Target, an RNase H-like domain-containing reverse transcriptase protein from Austropuccinia psidii MF-1 (possibly a single domain of it): MTEETVKEYEELKNSLINAPFLLMPDWKLPFKLYIDACVEGLGAALHQTRIINENPVEGLICFISRQIKPTEERYGESQMECLCLVWALEKLHYYLDGKVFDVITDCNAVKSLFKMKTPNRNMSRWQIAIQEYRGNMTIVHKSGNIY

Starting design, a 73-residue minibinder: MRISPLLEAAAQIIALVALRQDAPVRLKAIRDGDEEIGSSPLRYEENDDGTVSVDDLELPDDPDVTYIFEVIP

Folding the sequences together gives this model.
């Protein structure tokens, strides 16, 4: 395992470590979607928070992952994180369709995806793919602080 | 072909939580276009130091395939 690989997915690993329970979805509650992209792959973790004995408990509903395709190796970090969101929304559509959720990301470029004025062909498809989630999705940038 | 370091790390963390919770988890492989091409229970063994060793994952290492860990209902 290279130093780059270890560093780049530490935030997604932390989301898994900090969610000490495996959960079945409660369809009446909002979701949290953690995304992270690195040189070796895309990852996303779907969480919910429950109240157990008057305490909030965050747990994992599912985790998805894939490798980078050869055609994707030329993408910059911003494009990779945007790709990761689009892929995760597509693969987790069963869970997220019509539901309220936060997307937790360490990359500001994901917020900018909605604002691109002259997107290239890939970005245009990505903007369309996330349109169905716009009313229910909130993108949260996790910056600076250790958690 | 070997599984990526990210998938292997996720498998180990999820197996530890599954062991602690006695909750079975499966690993599925989904091809682009949402075709499920494989599914198996996540298999693991508890080590003496409280960590887990995940048994060999038999799913293909293919960038067109998405791997999904989820609780077995």
């Amino acid at each position: 395992m290279t130093e780059e690989t270890v560093k780049e997915y530490e935030e997604l690993k932390n989301s898994l470590i900090n969610a000490p329970f495996l959960l079945m979805p409660d369809w009446k509650l909002p979701f949290k979607l953690y995304i992270d992209a690195c040189v070796e792959g895309l990852g996303a973790a779907l969480h919910q928070t429950r109240i157990i004995n008057e305490n909030p408990v965050e747990g994992l509903i599912c985790f998805i992952s894939r490798q980078i395709k050869p055609t994707e190796e030329r993408y910059g970090e911003s494009q990779m994180e945007c790709l990761c969101l689009v892929w995760a929304l597509e693969k987790l559509h069963y869970y997220l369709d019509g539901k309220v959720f936060d997307v937790i990301t360490d990359c500001n470029a994901v917020k900018s995806l909605f604002k691109m004025k002259t997107p290239n062909r890939n970005m245009s498809r990505w903007q369309i793919a996330i349109q169905e989630y716009r009313g229910n999705m909130t993108i949260v940038h996790k910056s600076g602080n250790i958690y | 072909m070997r599984i990526s370091p990210l998938l292997e790390a996720a498998a180990q963390i999820i197996a530890l939580v599954a062991l602690r919770q006695d909750a079975p988890v499966r690993l599925k492989a989904i091809r682009d276009g949402d075709e499920e091409i494989g599914s198996s229970p996540l298999r693991y063994e508890e080590n003496d130091d409280g960590t887990v060793s995940v048994d060999d994952l038999e799913l293909p290492d293919d960038p067109d395939v998405t791997y999904i860990f989820e609780v077995i209902p």

The site combines a largely hydrophobic surface, including target L12, L16, F21, L22 and F63, with an exposed strand edge and two lysines, K69 and K91. The binder's first helix lies across the hydrophobic surface. Its last strand pairs with the target's edge, binder Y67 and F69 making backbone hydrogen bonds to target S65 and F63, while binder D32, D34 and D64 form salt bridges with the lysines.

All structures and binding outcomes here are computed predictions, not laboratory measurements. Each variant is built on the running best, initially the starting design, and compared with it.

## Variant 1: L6E

Would you expect L6E, in the binder's first helix, to destabilise the complex?

Result: Yes, the complex is predicted to be less stable. Binder L6 nestles against target Y9, L12 and F63, whereas glutamate only grazes target C38 and G41. A carboxylate is costly to bury among nonpolar groups, which probably explains the lost packing. The starting design remains the running best.

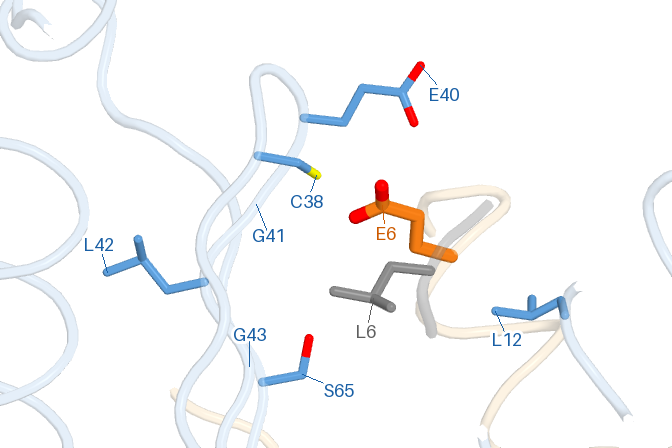
L6E near target L12, C38, G41 and L42, with the old side chain in gray, the new one in orange and target residues in blue. These views use one predicted model apiece and draw its polar contacts as dashes; the text follows the consensus of the predictions, so the two can differ.

## Variant 2: Q21Y

Is binding enhanced by Q21Y, further along the same helix?

Result: No, predicted binding is greatly diminished. Binder Q21 rests against target F21 and L22 and hydrogen-bonds to the L22 backbone. The tyrosine variant cannot be placed reliably on the target, so its contacts are unknown. Plausibly, a bulky ring cannot reproduce the amide's fit and hydrogen bond. Q21 stays.

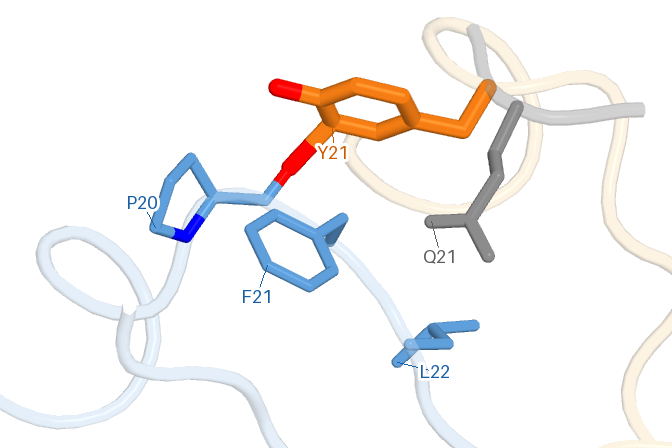
Q21Y beside target P20, F21 and L22.

## Variant 3: A18P

Does A18P, also in the first helix, gain or lose affinity for the target?

Result: It loses a great deal of predicted affinity. Binder A18 only brushes target L22, and no dependable binding arrangement emerges with proline. Proline lacks the backbone NH that a helix uses for hydrogen bonding, so the likely cause is distortion of the helix carrying binder V17 and Q21. The substitution is dropped.

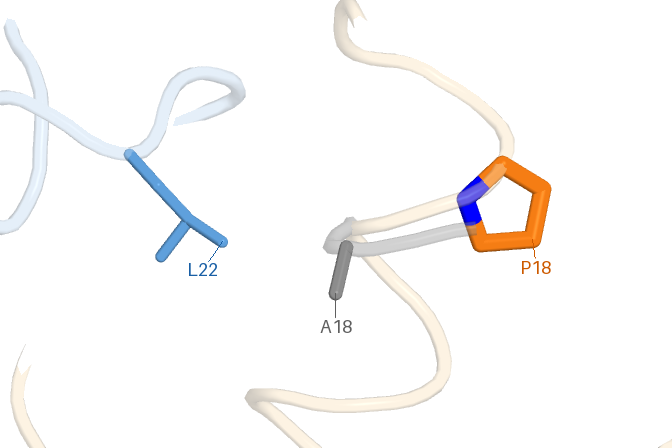
A18P laid onto the earlier design's pose, next to target L22.

## Variant 4: V17Y

What is V17Y, on the helix's contact face, likely to do to binding?

Result: Likely nothing much. Binder V17 touches target F21 and L22, while tyrosine keeps only the L22 contact. The position seems to have room for a ring without profiting from it. The running best keeps valine.

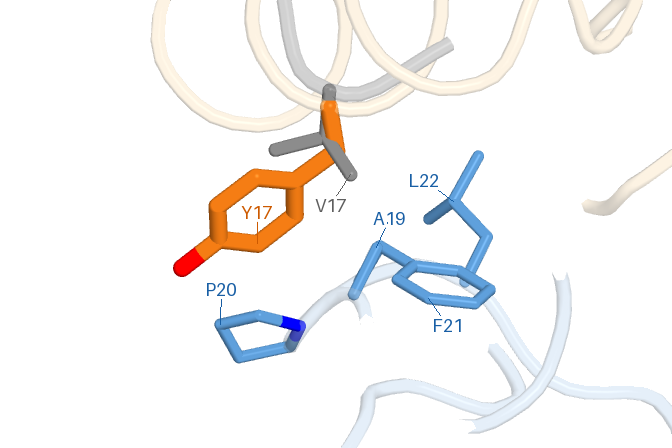
V17Y with target A19, P20, F21 and L22.

## Variant 5: V71L

If V71L were made in the binder's last strand, would it lose grip on the target?

Result: No, its grip is predicted to tighten. Binder V71 sits against target L22 and M24, and leucine holds both while adding target L23. The longer aliphatic side chain probably fills this hydrophobic patch more completely. This variant becomes the running best.

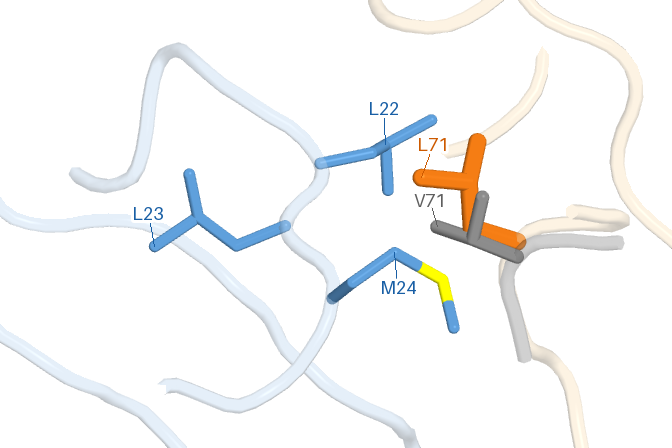
V71L alongside target L22, L23 and M24.

## Variant 6: I3D

Does I3D, in the loop before the first helix, raise binding?

Result: It doesn't; predicted binding is flat. Neither isoleucine nor aspartate makes lasting contact with the target, which may be why such a sharp change in chemistry matters so little. I3 is retained.

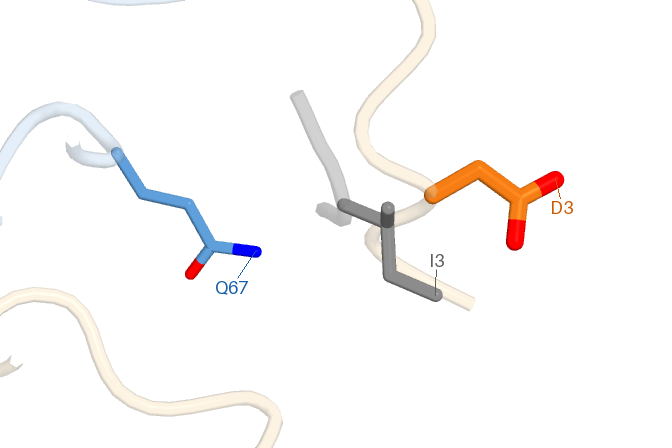
I3D shown with target Q67.

## Variant 7: P5D

Would you expect P5D, near the start of the first helix, to destabilise the complex?

Result: No, modelled stability stays about the same. Binder P5 leans on target M1 and E40, whereas aspartate finds no steady partner. Meanwhile, binder M1 settles against target Y9 and K13, and binder I3 against target R66, perhaps offsetting the loss. The running best is unchanged.

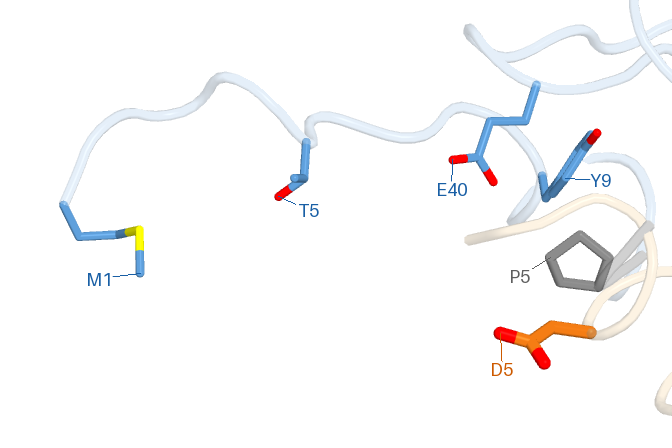
P5D near target M1, T5, Y9 and E40.

## Variant 8: M1S and I68M

Is binding enhanced by M1S at the binder's N-terminus together with I68M in its last strand?

Result: Yes, predicted binding is enhanced. Binder position 1 has no persistent target contact before or after. At position 68, methionine keeps isoleucine's contact with target I64 and also reaches target C62. A backbone hydrogen bond appears between binder R31 and target K91 as well. Methionine's longer, flexible chain is a plausible source of the gain, but neither substitution is tested alone. Both join the running best.

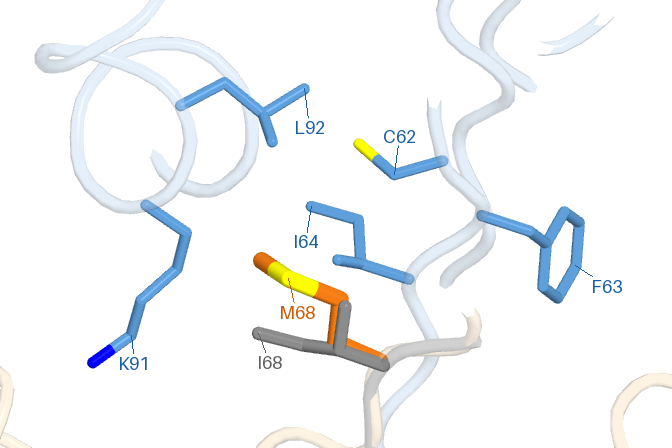
I68M among target C62, F63, I64, K91 and L92.

## Variant 9: E70H

Does E70H, in the same strand, gain or lose affinity?

Result: Neither; computed affinity is roughly conserved. Binder E70 hydrogen-bonds to target Y95, while histidine lies against target C62 instead. Ring packing may compensate for the missing polar interaction. E70 stays.

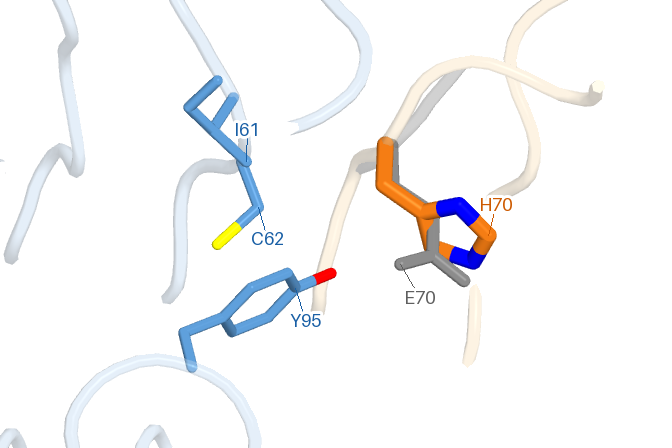
E70H with target I61, C62 and Y95.

## Variant 10: P5L and L71F

What are P5L in the first helix and L71F in the last strand likely to do to binding?

Result: Together they are predicted to diminish it. Leucine at binder position 5 meets target E40 just as proline does. Phenylalanine at 71 keeps target M24 but gives up L22 and L23, and binder Q21 loses its packing with target F21. The rigid ring may fit this patch less well than leucine, although the two substitutions' effects cannot be separated. Neither is kept.

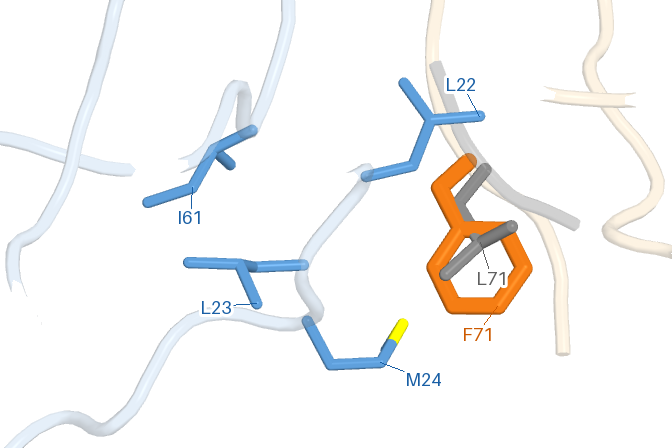
L71F beside target L22, L23, M24 and I61.

## Variant 11: L6M

If L6M were made in the first helix, would the binder lose grip?

Result: No, its modelled grip is about the same. Methionine preserves leucine's contacts with target Y9, L12 and F63 and adds target L42. Set beside L6E, this suggests that hydrophobic character matters more here than exact shape. The running best keeps leucine.

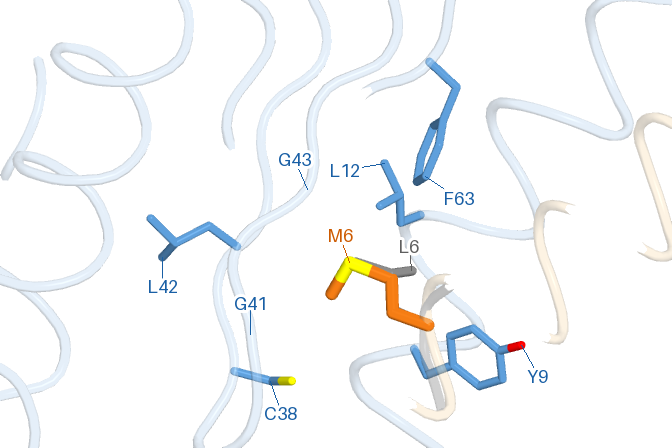
L6M among target Y9, L12, L42 and F63.

## Variant 12: P60L

Does P60L, in the loop leading to the binder's last strand, raise binding?

Result: It does, according to the prediction. Binder P60 has no stable target contact, and leucine merely skims target Q67, while the hydrogen bond between binder R31 and target K91 disappears. These contacts don't explain the gain, though removing proline might let the loop settle more favorably. P60L is carried into the running best.

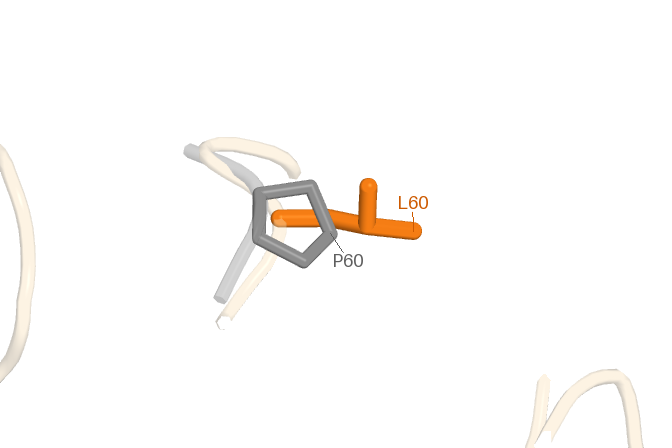
P60L, with no target residue near enough to be drawn.

## Variant 13: F69I

Would you expect F69I, in the pairing strand, to destabilise the complex?

Result: No, predicted stability hardly changes. Binder F69 both packs against target F63 and shares a backbone hydrogen bond with it. Isoleucine keeps only the hydrogen bond, but binder L7 now contacts target F63 and may stand in for the ring. F69 is retained.

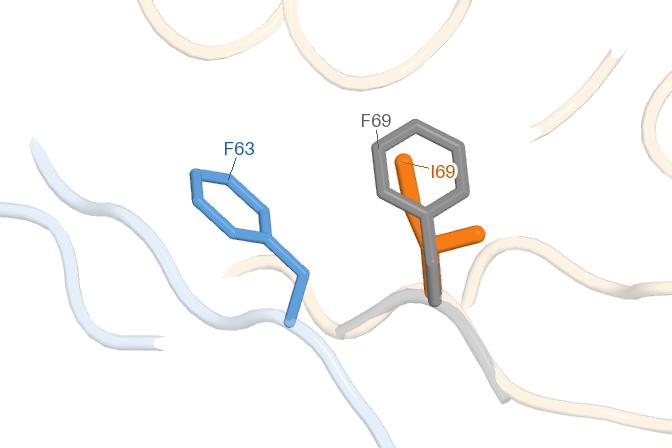
F69I next to target F63.

## Variant 14: D62E and F69Y

Is binding enhanced by the loop substitution D62E combined with F69Y in the last strand?

Result: No, computed binding is diminished. Binder D62 lightly touches target Q67, and glutamate holds no steady contact. Tyrosine at 69 preserves both the packing and the backbone bond with target F63, and binder R31 regains its hydrogen bond with target K91. The contacts offer no clear explanation, and neither substitution can be singled out. Both are dropped.

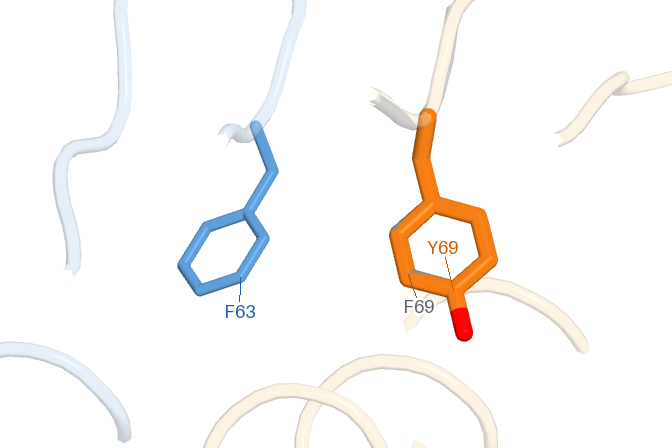
F69Y beside target F63.

## Variant 15: A10S

Does A10S, within the first helix, gain or lose affinity?

Result: It loses predicted affinity. Alanine and serine both sit against target F63, though elsewhere binder M68 loses touch with target C62. A hydroxyl may be poorly satisfied on this nonpolar surface, and serine also favors helices less than alanine does. A10 stays.

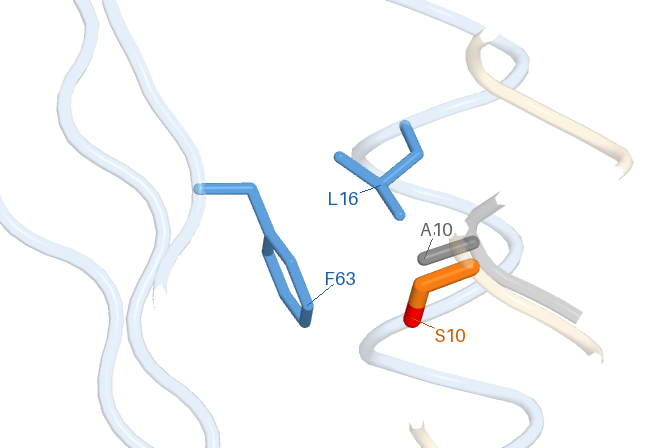
A10S with target L16 and F63.

## Variant 16: V17I

What is V17I, in the same helix, likely to do to binding?

Result: Next to nothing is expected. Isoleucine contacts target F21 and L22 as valine does, while the salt bridge between binder D32 and target K91 is lost. As with tyrosine, extra bulk here appears tolerated but unrewarded. The running best is unchanged.

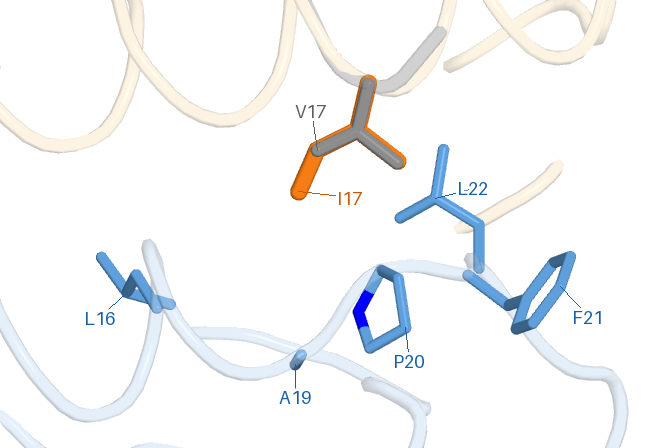
V17I near target L16, F21 and L22.

## The overall best design

The best design is variant 12, which carries M1S, P60L, I68M and V71L. It is predicted to bind far better than the starting design, and its interface is modelled with confidence.

Final sequence: SRISPLLEAAAQIIALVALRQDAPVRLKAIRDGDEEIGSSPLRYEENDDGTVSVDDLELLDDPDVTYMFELIP

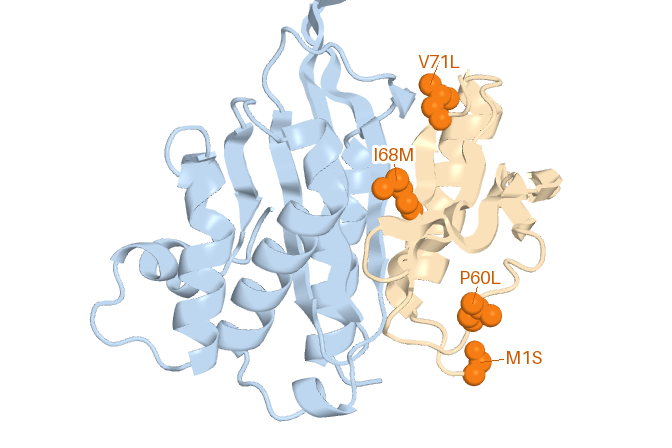
The whole final complex, with the target in pale blue, the binder in pale orange and side chains that differ from the start as orange spheres.

## What does this target want from a binder?

The predictions favor a helix with a hydrophobic face, alongside a strand that pairs with target F63 and S65. On the binder's helix, they favor leucine or methionine at 6, alanine at 10 against target F63, and glutamine at 21 to reach the backbone of target L22. Position 17 accepts valine, isoleucine or tyrosine. Binder I13 and I14 extend the nonpolar face, though neither is varied.

On the binder's strand, leucine is preferred at 71, where it spans target L22, L23 and M24. Methionine at 68 looks favorable, with the caveat that it arrives together with M1S. Position 69 accepts phenylalanine or isoleucine, and 70 glutamate or histidine. In the preceding loop, leucine outperforms proline at 60 for unclear reasons. The final model also retains binder T66 against target W87, and binder D32, D34 and D64 opposite the target's lysines, but their contributions are untested.

The predictions argue against glutamate at binder position 6, serine at 10, proline within the helix at 18 and tyrosine at 21, the last two most strongly. They also disfavor P5L paired with L71F, and D62E paired with F69Y.